# Reading an antibody interface with a DUF433 protein

The target is a DUF433 domain-containing protein from Bacteroidota.

Target sequence: MDIRDFISADKDTLSGQTVFKGTRVPVESMFDHLEAGIPLNEFLEDFPTVSKEQAIAVLEWANKTLNTKTLDAYYATVA

The binder is an antibody Fv with a heavy chain (HC) and a light chain (LC), each numbered sequentially rather than by an antibody scheme.

Starting sequences: VH: QVQLVQSGAEVKKPGASVKVSCKAFGYIFTLFYIHWVRQAPGQGLEWVGWINPKYGETNYAQKFQGRVTMTRDTSISTAYMELSRLRSDDTAVYYCARGPSMTGPGSIWGQGTMVTVSS VL: DIQMTQSPSSVSASVGDRVTIACRASESIGSFLNWYQQRPGKAPQLLIYAASRLQSGVPSRFSGSGSGTDFTLTINSLQPEDFATYYCQQGDYLSVTFGGGTKLEIK

In silico complex, binder last:
């Protein structure tokens, strides 16, 4: 999975905040909603430009990133 | 019942200040931006600014920079807009509106607060 | 700031007519454009977001189109309740801008 298919950043629209690709919804907003106990489907109803596919892709990417034994090696290759 | 309820109409003299409140109901206040938009009688919509209630961060239209202050009290789910050094062309209905981001209001608007500035 | 120019400033039409309202941005805004309806004495109501997506509860006779700088709102088969003023809106990290409005009057 290439996460750049689902998220983007553009300094001219939201000061470089990471958004769901093709929207003006910050990815942080999804995490804030989930952390407050709001179910994902309710977030998607309030932010209808965000697809379930995008939301799940971001969640899966975060999960895989946190569970990789090569996290330090990943940062070494992108530096 | 997601709704925004604003404070009542105000009559002010030139040079005074006004503070309009906007109380949020039916949703978690810190999860959305609050935009302020005004409309002079017979005129179009004019954006005043936004506040992010989570952080208290604000951004104001250049026209209002130095005269407007937006604040919030998260303990009572209320946003405020204060406009100082009022003049007659500040006479307008002032709306608060919930938005998903800094880029504009969405579907949830307050009922509006008429502010009249007259000598 | 990005300027939003609406045309016409007013239009008179009959029930059943098709009405088209234009909005032009001074520079490209992609598809990030909202349309609002405002009835006299009421707060604005969101009709269309992301240029072409209908807000929940909005009748299918409303449609939006366009991308880049040129956008249109179309009302097919005009109804008496559509008498209102219509606004387009865009925003970025600097500011939020509304068009000047289009007043729709029923003949």
């Amino acid at each position: 999975m290439d996460i750049r298919d689902f998220i983007s950043a553009d300094k001219d629209t939201l000061s470089g905040q990471t958004v769901f690709k093709g929207t003006r919804v910050p990815v942080e907003s999804m995490f804030d909603h989930l952390e407050a106990g709001i179910p994902l489907n309710e977030f998607l109803e309030d932010f209808p430009t965000v697809s379930k596919e995008q939301a799940i892709a971001v969640l899966e990417w975060a999960n895989k990133t946190l569970n990789t034994k090569t996290l330090d090696a990943y940062y070494a290759t992108v530096a | 019942q997601v709704q925004l309820v604003q404070s009542g109409a105000e009559v002010k003299k030139p040079g005074a200040s006004v503070k309009v409140s906007c109380k949020a109901f039916g949703y978690i206040f810190t999860l959305f931006y609050i935009h302020w938009v005004r409309q002079a009688p017979g005129q179009g919509l004019e954006w005043v600014g936004w506040i992010n209630p989570k952080y208290g961060e604000t951004n104001y239209a250049q026209k209002f920079q130095g005269r407007v202050t937006m604040t919030r009290d998260t303990s009572i789910s209320t946003a405020y807009m204060e406009l100082s050094r009022l003049r007659s062309d500040d006479t307008a209905v002032y709306y608060c509106a919930r938005g998903p981001s800094m880029t504009g209001p969405g579907s949830i608007w307050g009922q509006g607060t008429m502010v009249t500035v007259s000598s | 700031d990005i300027q939003m120019t609406q045309s016409p400033s007013s239009v008179s039409a009959s029930v059943g007519d098709r009405v088209t309202i234009a909005c032009r941005a001074s520079e490209s805004i992609g598809s990030f454009l909202n349309w609002y309806q405002q009835r006299p004495g009421k707060a604005p109501q969101l009709l269309i977001y992301a240029a072409s997506r209908l807000q929940s509860g909005v009748p299918s006779r409303f449609s939006g189109s366009g991308s880049g700088t040129d956008f249109t709102l179309t009302i097919n088969s005009l109804q008496p309740e559509d008498f209102a003023t219509y606004y387009c809106q865009q925003g970025d990290y600097l500011s939020v801008t509304f068009g000047g409005g289009t007043k729709l009057e029923i003949k």

The target's site combines helical residues, including acidic E28, D32 and D46, with loops around K11, R24 and F47. At the start, the first two HC loops face the helices, while the third HC loop and the LC cover the target's loops. All structures and binding effects described here are computed predictions, with no measurement behind them. Each step is compared with the parent, meaning the best design so far.

## The helical face and the loop around target R24

Step 1, HC K54→R + LC F32→D, is computed to be unfavorable. In the parent, HC K54 in CDR-H2 forms salt bridges with target E28 and D32, and LC F32 in CDR-L1 lies against target G22, T23 and R24. The variant has no reliable pose. Arginine keeps the charge whereas aspartate removes an aromatic surface, so the LC replacement is the likelier cost, although neither is isolated.

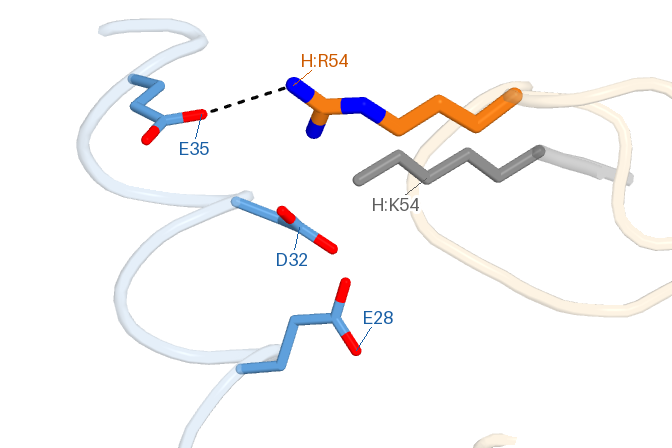
HC K54→R beside target E28, D32 and E35, with the old side chain gray, the new one orange and target residues blue. Dashes in these pictures mark polar contacts in a single prediction; the text goes by what most predictions agree on, which may be fewer bonds.

Step 2, HC L31→K + HC R98→Y, gives a poorer predicted binder. HC L31 in CDR-H1 rests on target D32, H33 and A36, while HC R98 in CDR-H3 only grazes target D46. The variant cannot be placed with confidence, so the loss of leucine packing, or of a positive charge near that aspartate, is only a possible cause.

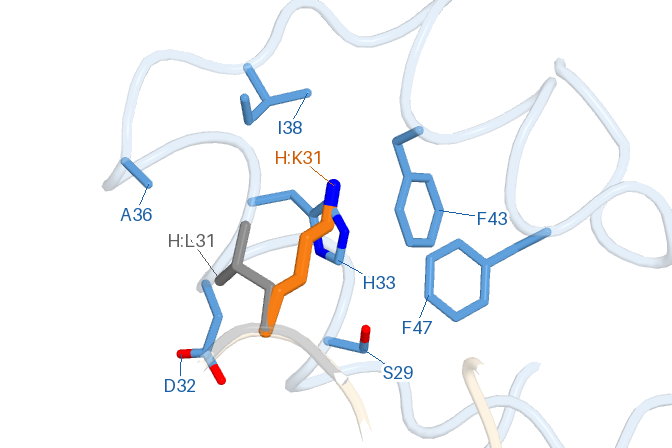
HC L31→K laid onto the parent's pose, near target D32, H33 and A36.

For step 3, HC P100→W + LC F32→L, the predicted effect is negative. HC P100 in CDR-H3 sits against target F47, where tryptophan may be too bulky. Leucine at LC 32 stays hydrophobic but offers no flat ring to target R24. No dependable pose emerges to test either idea.

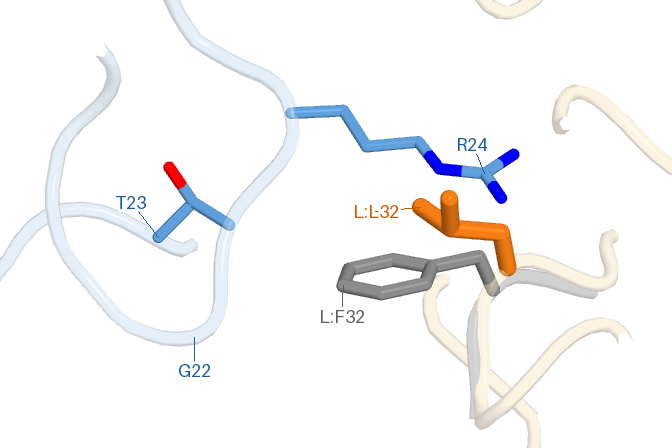
LC F32→L laid onto the parent's pose, with target G22, T23 and R24.

Step 4, HC M102→Q + LC D92→L, scores below the parent. HC M102 in CDR-H3 makes a nonpolar contact with target L14, and LC D92 in CDR-L3 brushes target D12 and T13. The pair puts a polar group beside leucine and a hydrophobe beside polar residues, a plausible mismatch, though the new geometry is uncertain.

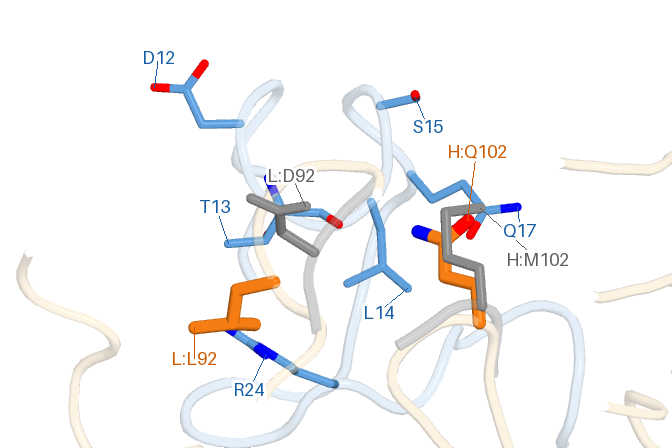
HC M102→Q + LC D92→L on the parent's pose, near target D12, T13, L14 and R24.

Step 5, LC F32→Y + LC D92→K, is also computed to be unfavorable. It adds a hydroxyl to the ring beside target R24 and reverses the charge near target D12. Without a trustworthy pose, the two effects cannot be separated.

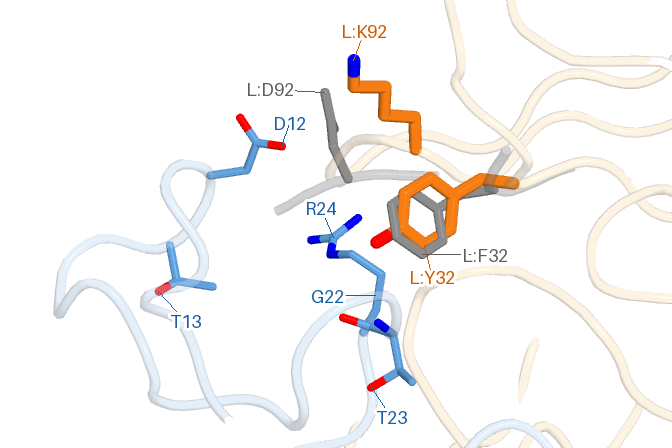
LC F32→Y + LC D92→K with target D12, T13, G22, T23 and R24.

In step 6, HC L31→Q + HC S101→W has a negative predicted effect. The small HC S101 in CDR-H3 hydrogen-bonds to the backbone of target R24, a close approach that tryptophan probably cannot reproduce. Glutamine also makes the contact at HC 31 more polar. The variant's placement is unresolved, and the starting design remains the parent.

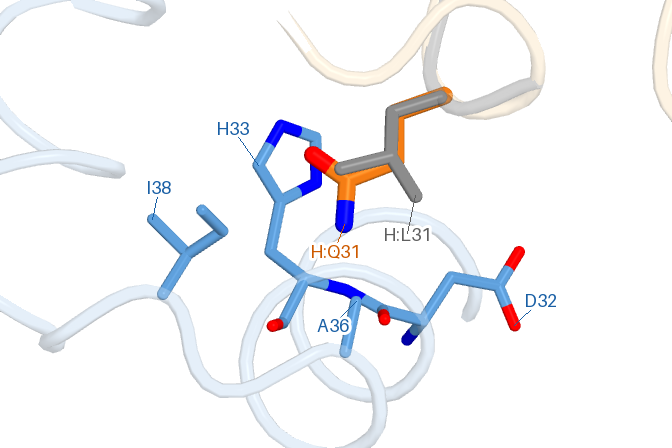
HC L31→Q laid onto the parent's pose, with target D32, H33, A36 and I38.

## CDR-L3 and the loop around target D12

Step 7, HC M102→E + LC Y93→S, scores level with the parent. Glutamate keeps the contact with target L14 and adds a hydrogen bond to its backbone. LC Y93 spreads across target K11 to S15, with a backbone hydrogen bond to T13; serine instead bonds to the target D12 backbone and touches T13 and L14. LC R53 loses contact with target T49. Gains and losses may cancel, and the pair is not kept.

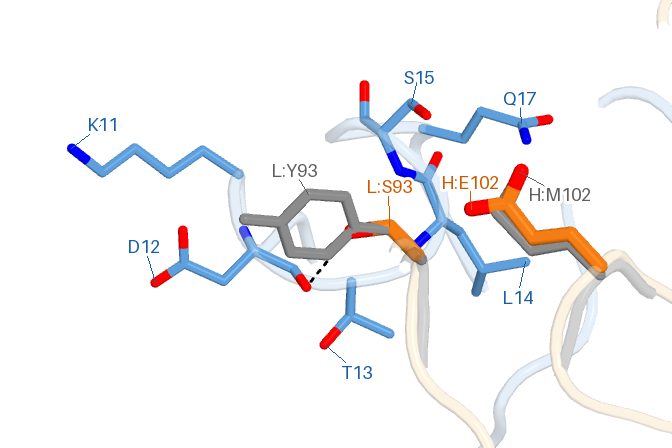
LC Y93→S + HC M102→E against target K11 to S15 and Q17.

Step 8, LC Y93→S + LC S95→P, is a far better predicted binder and becomes the parent. Serine trades the tyrosine's broad contact for a hydrogen bond to target K11, while LC 95 has no steady target contact before or after. Nearby, LC D92 gains a salt bridge and a backbone hydrogen bond with target R24. HC S101 now packs against that arginine instead of bonding to its backbone, and HC L31 and T103 let go of target A36 and L14, respectively.

Proline restricts the backbone and may shape CDR-L3 so that its aspartate reaches the arginine. The comparison with step 7 fits this reading, but the HC replacement there prevents giving proline sole credit.

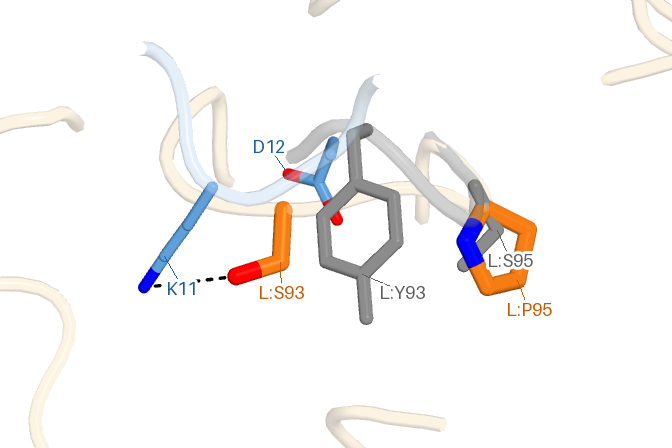
LC Y93→S + LC S95→P near target K11 and D12, with the old binder laid onto the new pose.

Step 9, HC I28→T + LC L94→A, scores below this new parent. HC I28 in CDR-H1 leans on target I38, and the smaller, more polar threonine loses that contact. Alanine preserves the hydrogen bond from LC 94 to target D12, as expected for a bond made by the backbone. HC S101 also slips off target R24, so reduced packing is a reasonable explanation.

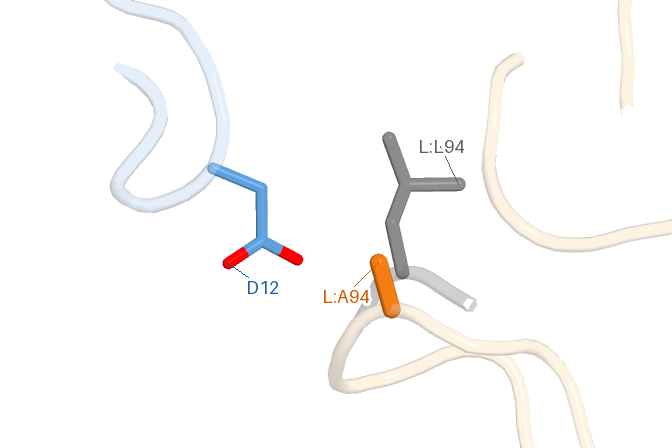
LC L94→A beside target D12.

## CDR-H1 and the patch around target F47

Step 10, HC F29→L + LC G30→E, is computed to be favorable, and both replacements are carried forward. These positions, in CDR-H1 and CDR-L1, make no lasting target contact in either form. However, HC R98 gains a salt bridge with target D46. The benefit is probably indirect, perhaps through a shift in loop position, and cannot be assigned to either replacement.

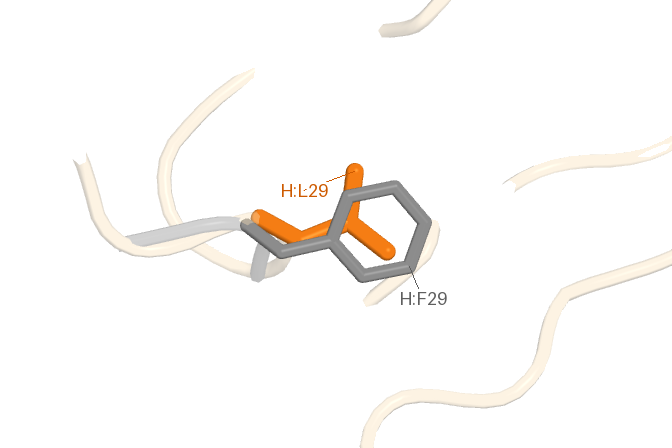
HC F29→L, with no target residue near enough to be drawn.

The predicted effect of step 11, HC P100→V + LC Y49→F, is neutral, so the parent stays. Valine only skims target V25, D46 and F47, where proline packs against F47. Phenylalanine at framework position LC 49 still covers target P48 and T49, suggesting that the hydroxyl is dispensable. HC M102 gains contacts with target R24 and P26, while LC L94 loses its packing against target D12.

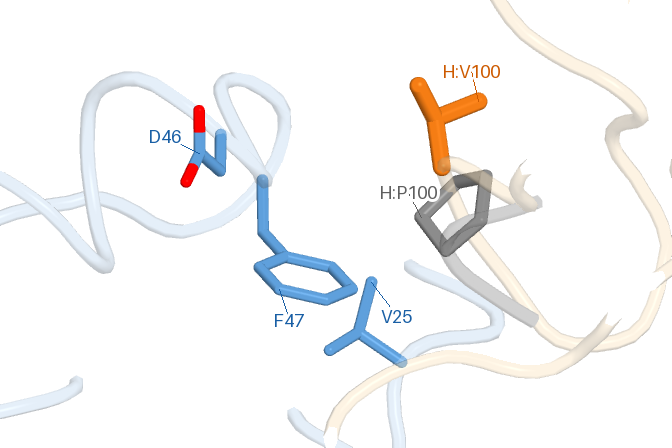
HC P100→V with target V25, D46 and F47.

Step 12, HC L31→M + HC F32→P, scores far below the parent. Methionine retains target D32 and H33 and reaches A36, but proline loses the ring's contacts with target H33, D46 and F47. HC Y33 gains a hydrogen bond to target Q17, and LC L94 detaches from target D12. Removing the ring while constraining the backbone is the likeliest cause.

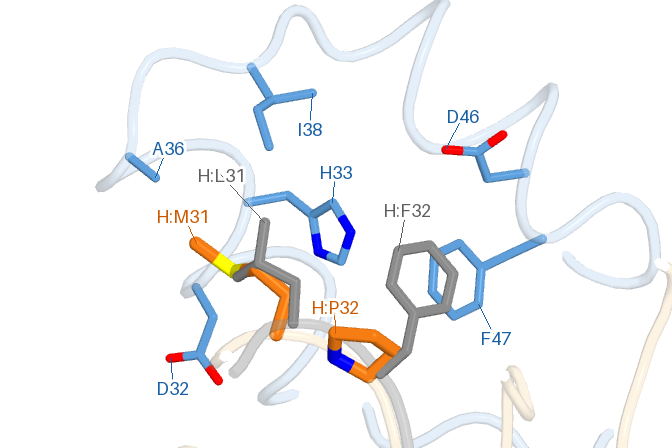
HC L31→M + HC F32→P near target D32, H33, A36, D46 and F47.

Step 13, HC L31→Y + LC S93→L, is a much poorer predicted binder. Tyrosine keeps leucine's contacts, extends to target A36 and I38, and bonds to the target D32 backbone. LC 93 makes only glancing contact either way. Elsewhere, LC G91 gains a backbone hydrogen bond to target R24, but that arginine loses its salt bridge with LC D92 and its packing with HC S101, and HC F32 leaves target H33. Local gains appear to be outweighed by these wider losses.

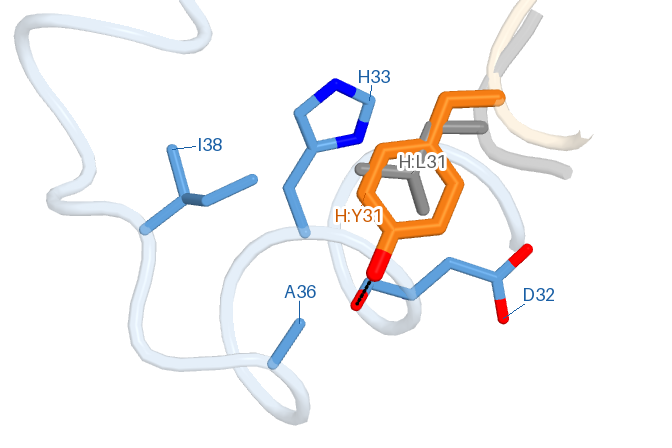
HC L31→Y with target D32, H33, A36 and I38.

## CDR-H3 and its neighbors

Step 14, HC T103→S + LC L94→Q, is computed to be neutral and is not kept. Serine, a methyl group smaller, loosens the contact with target R24. Glutamine holds target D12 just as leucine does, by packing and a backbone hydrogen bond. The salt bridge from LC D92 to target R24 disappears, perhaps offset by new contacts from HC M102 and LC G91 to that arginine and from HC S101 to target V25.

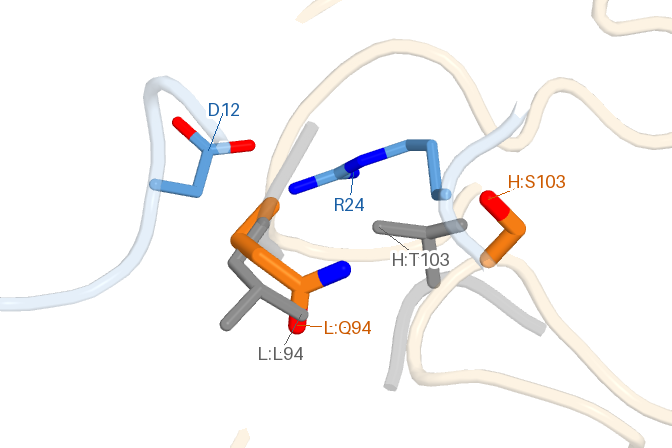
LC L94→Q + HC T103→S with target D12 and R24.

With HC S101→K + LC Y49→T in step 15, the predicted effect is strongly negative. Lysine brings a long, positive side chain to a position against target R24, and threonine removes the ring over target P48 and T49. Either could be costly, but no reliable pose is available to show it.

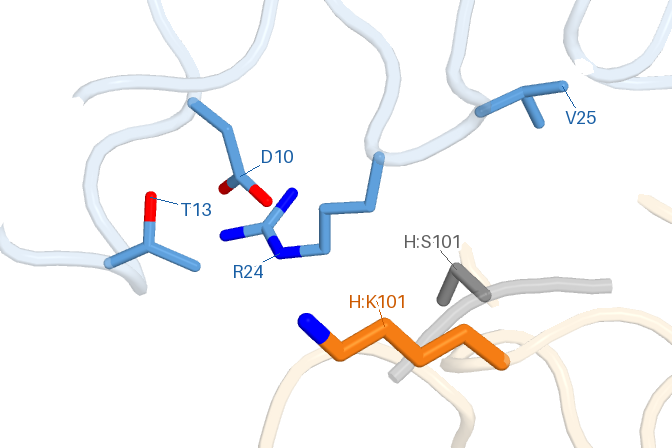
HC S101→K near target D10, T13, R24 and V25.

Step 16, HC Y55→N + HC M102→R, scores about the same as the parent, which is retained. Asparagine in CDR-H2 gives up tyrosine's hydrogen bond and packing with target E28. Arginine exchanges methionine's contact with target T13 for a salt bridge to D10, plus a hydrogen bond and packing with Q17. One change may compensate for the other.

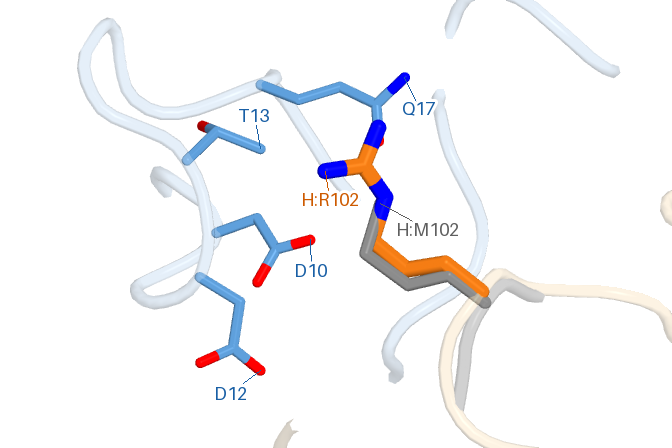
HC M102→R with target D10, D12, T13 and Q17.

Step 17, HC L31→N + HC R98→K, is computed to be strongly unfavorable. Asparagine still touches target D32 and H33, but lysine loses the salt bridge to target D46. Charge alone may be insufficient without arginine's reach and forked end, although the more polar residue at HC 31 could share the cost.

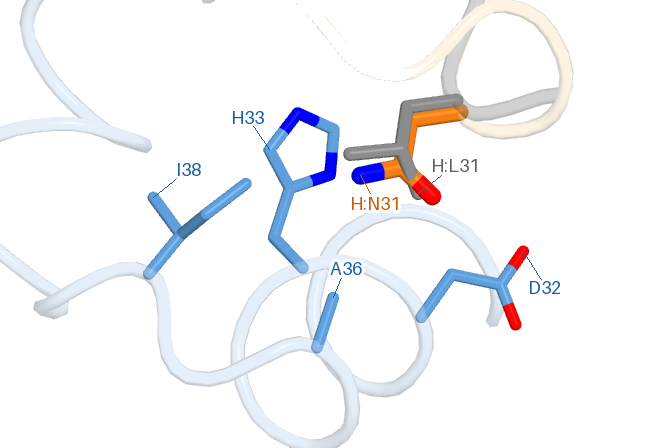
HC L31→N beside target D32, H33, A36 and I38.

## The whole interface

The best design comes from step 10 and carries HC F29→L + LC G30→E + LC Y93→S + LC S95→P. It is a far better predicted binder than the start, and its interface is modelled with confidence.

Final sequences: VH: QVQLVQSGAEVKKPGASVKVSCKAFGYILTLFYIHWVRQAPGQGLEWVGWINPKYGETNYAQKFQGRVTMTRDTSISTAYMELSRLRSDDTAVYYCARGPSMTGPGSIWGQGTMVTVSS VL: DIQMTQSPSSVSASVGDRVTIACRASESIESFLNWYQQRPGKAPQLLIYAASRLQSGVPSRFSGSGSGTDFTLTINSLQPEDFATYYCQQGDSLPVTFGGGTKLEIK

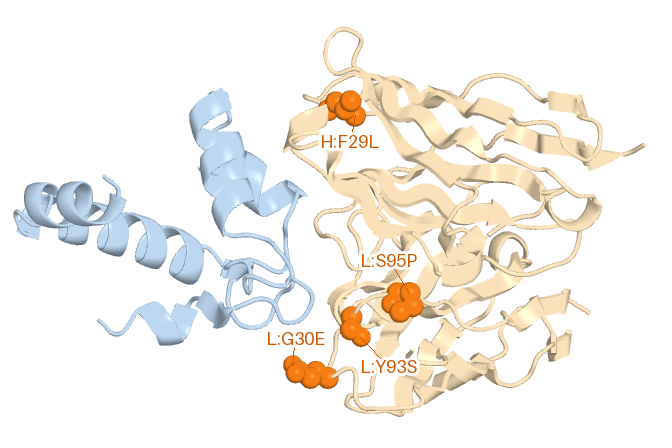
The final complex, with the target pale blue, the binder pale orange and side chains that differ from the start as orange spheres.

The predictions favor complementary charges: HC K54 against target E28 and D32, HC R98 against target D46, and LC D92 against target K11 and R24. They also favor rings at HC 32 for target H33 and F47, at LC 32 for target G22 to R24, and at LC 49, where tyrosine or phenylalanine covers target P48. In CDR-L3, they favor serine at 93 together with proline at 95, with the backbone of 94 bonding to target D12. HC L29 and LC E30 help as a pair without steady contact of their own.

HC 102 accepts either charge in some combinations, and LC 94 accepts glutamine. The predictions argue against bulky residues at HC 101, tryptophan at HC 100, removal of those three rings, and departures from leucine at HC 31. Because every replacement is tested with a partner, each single-position preference remains an inference.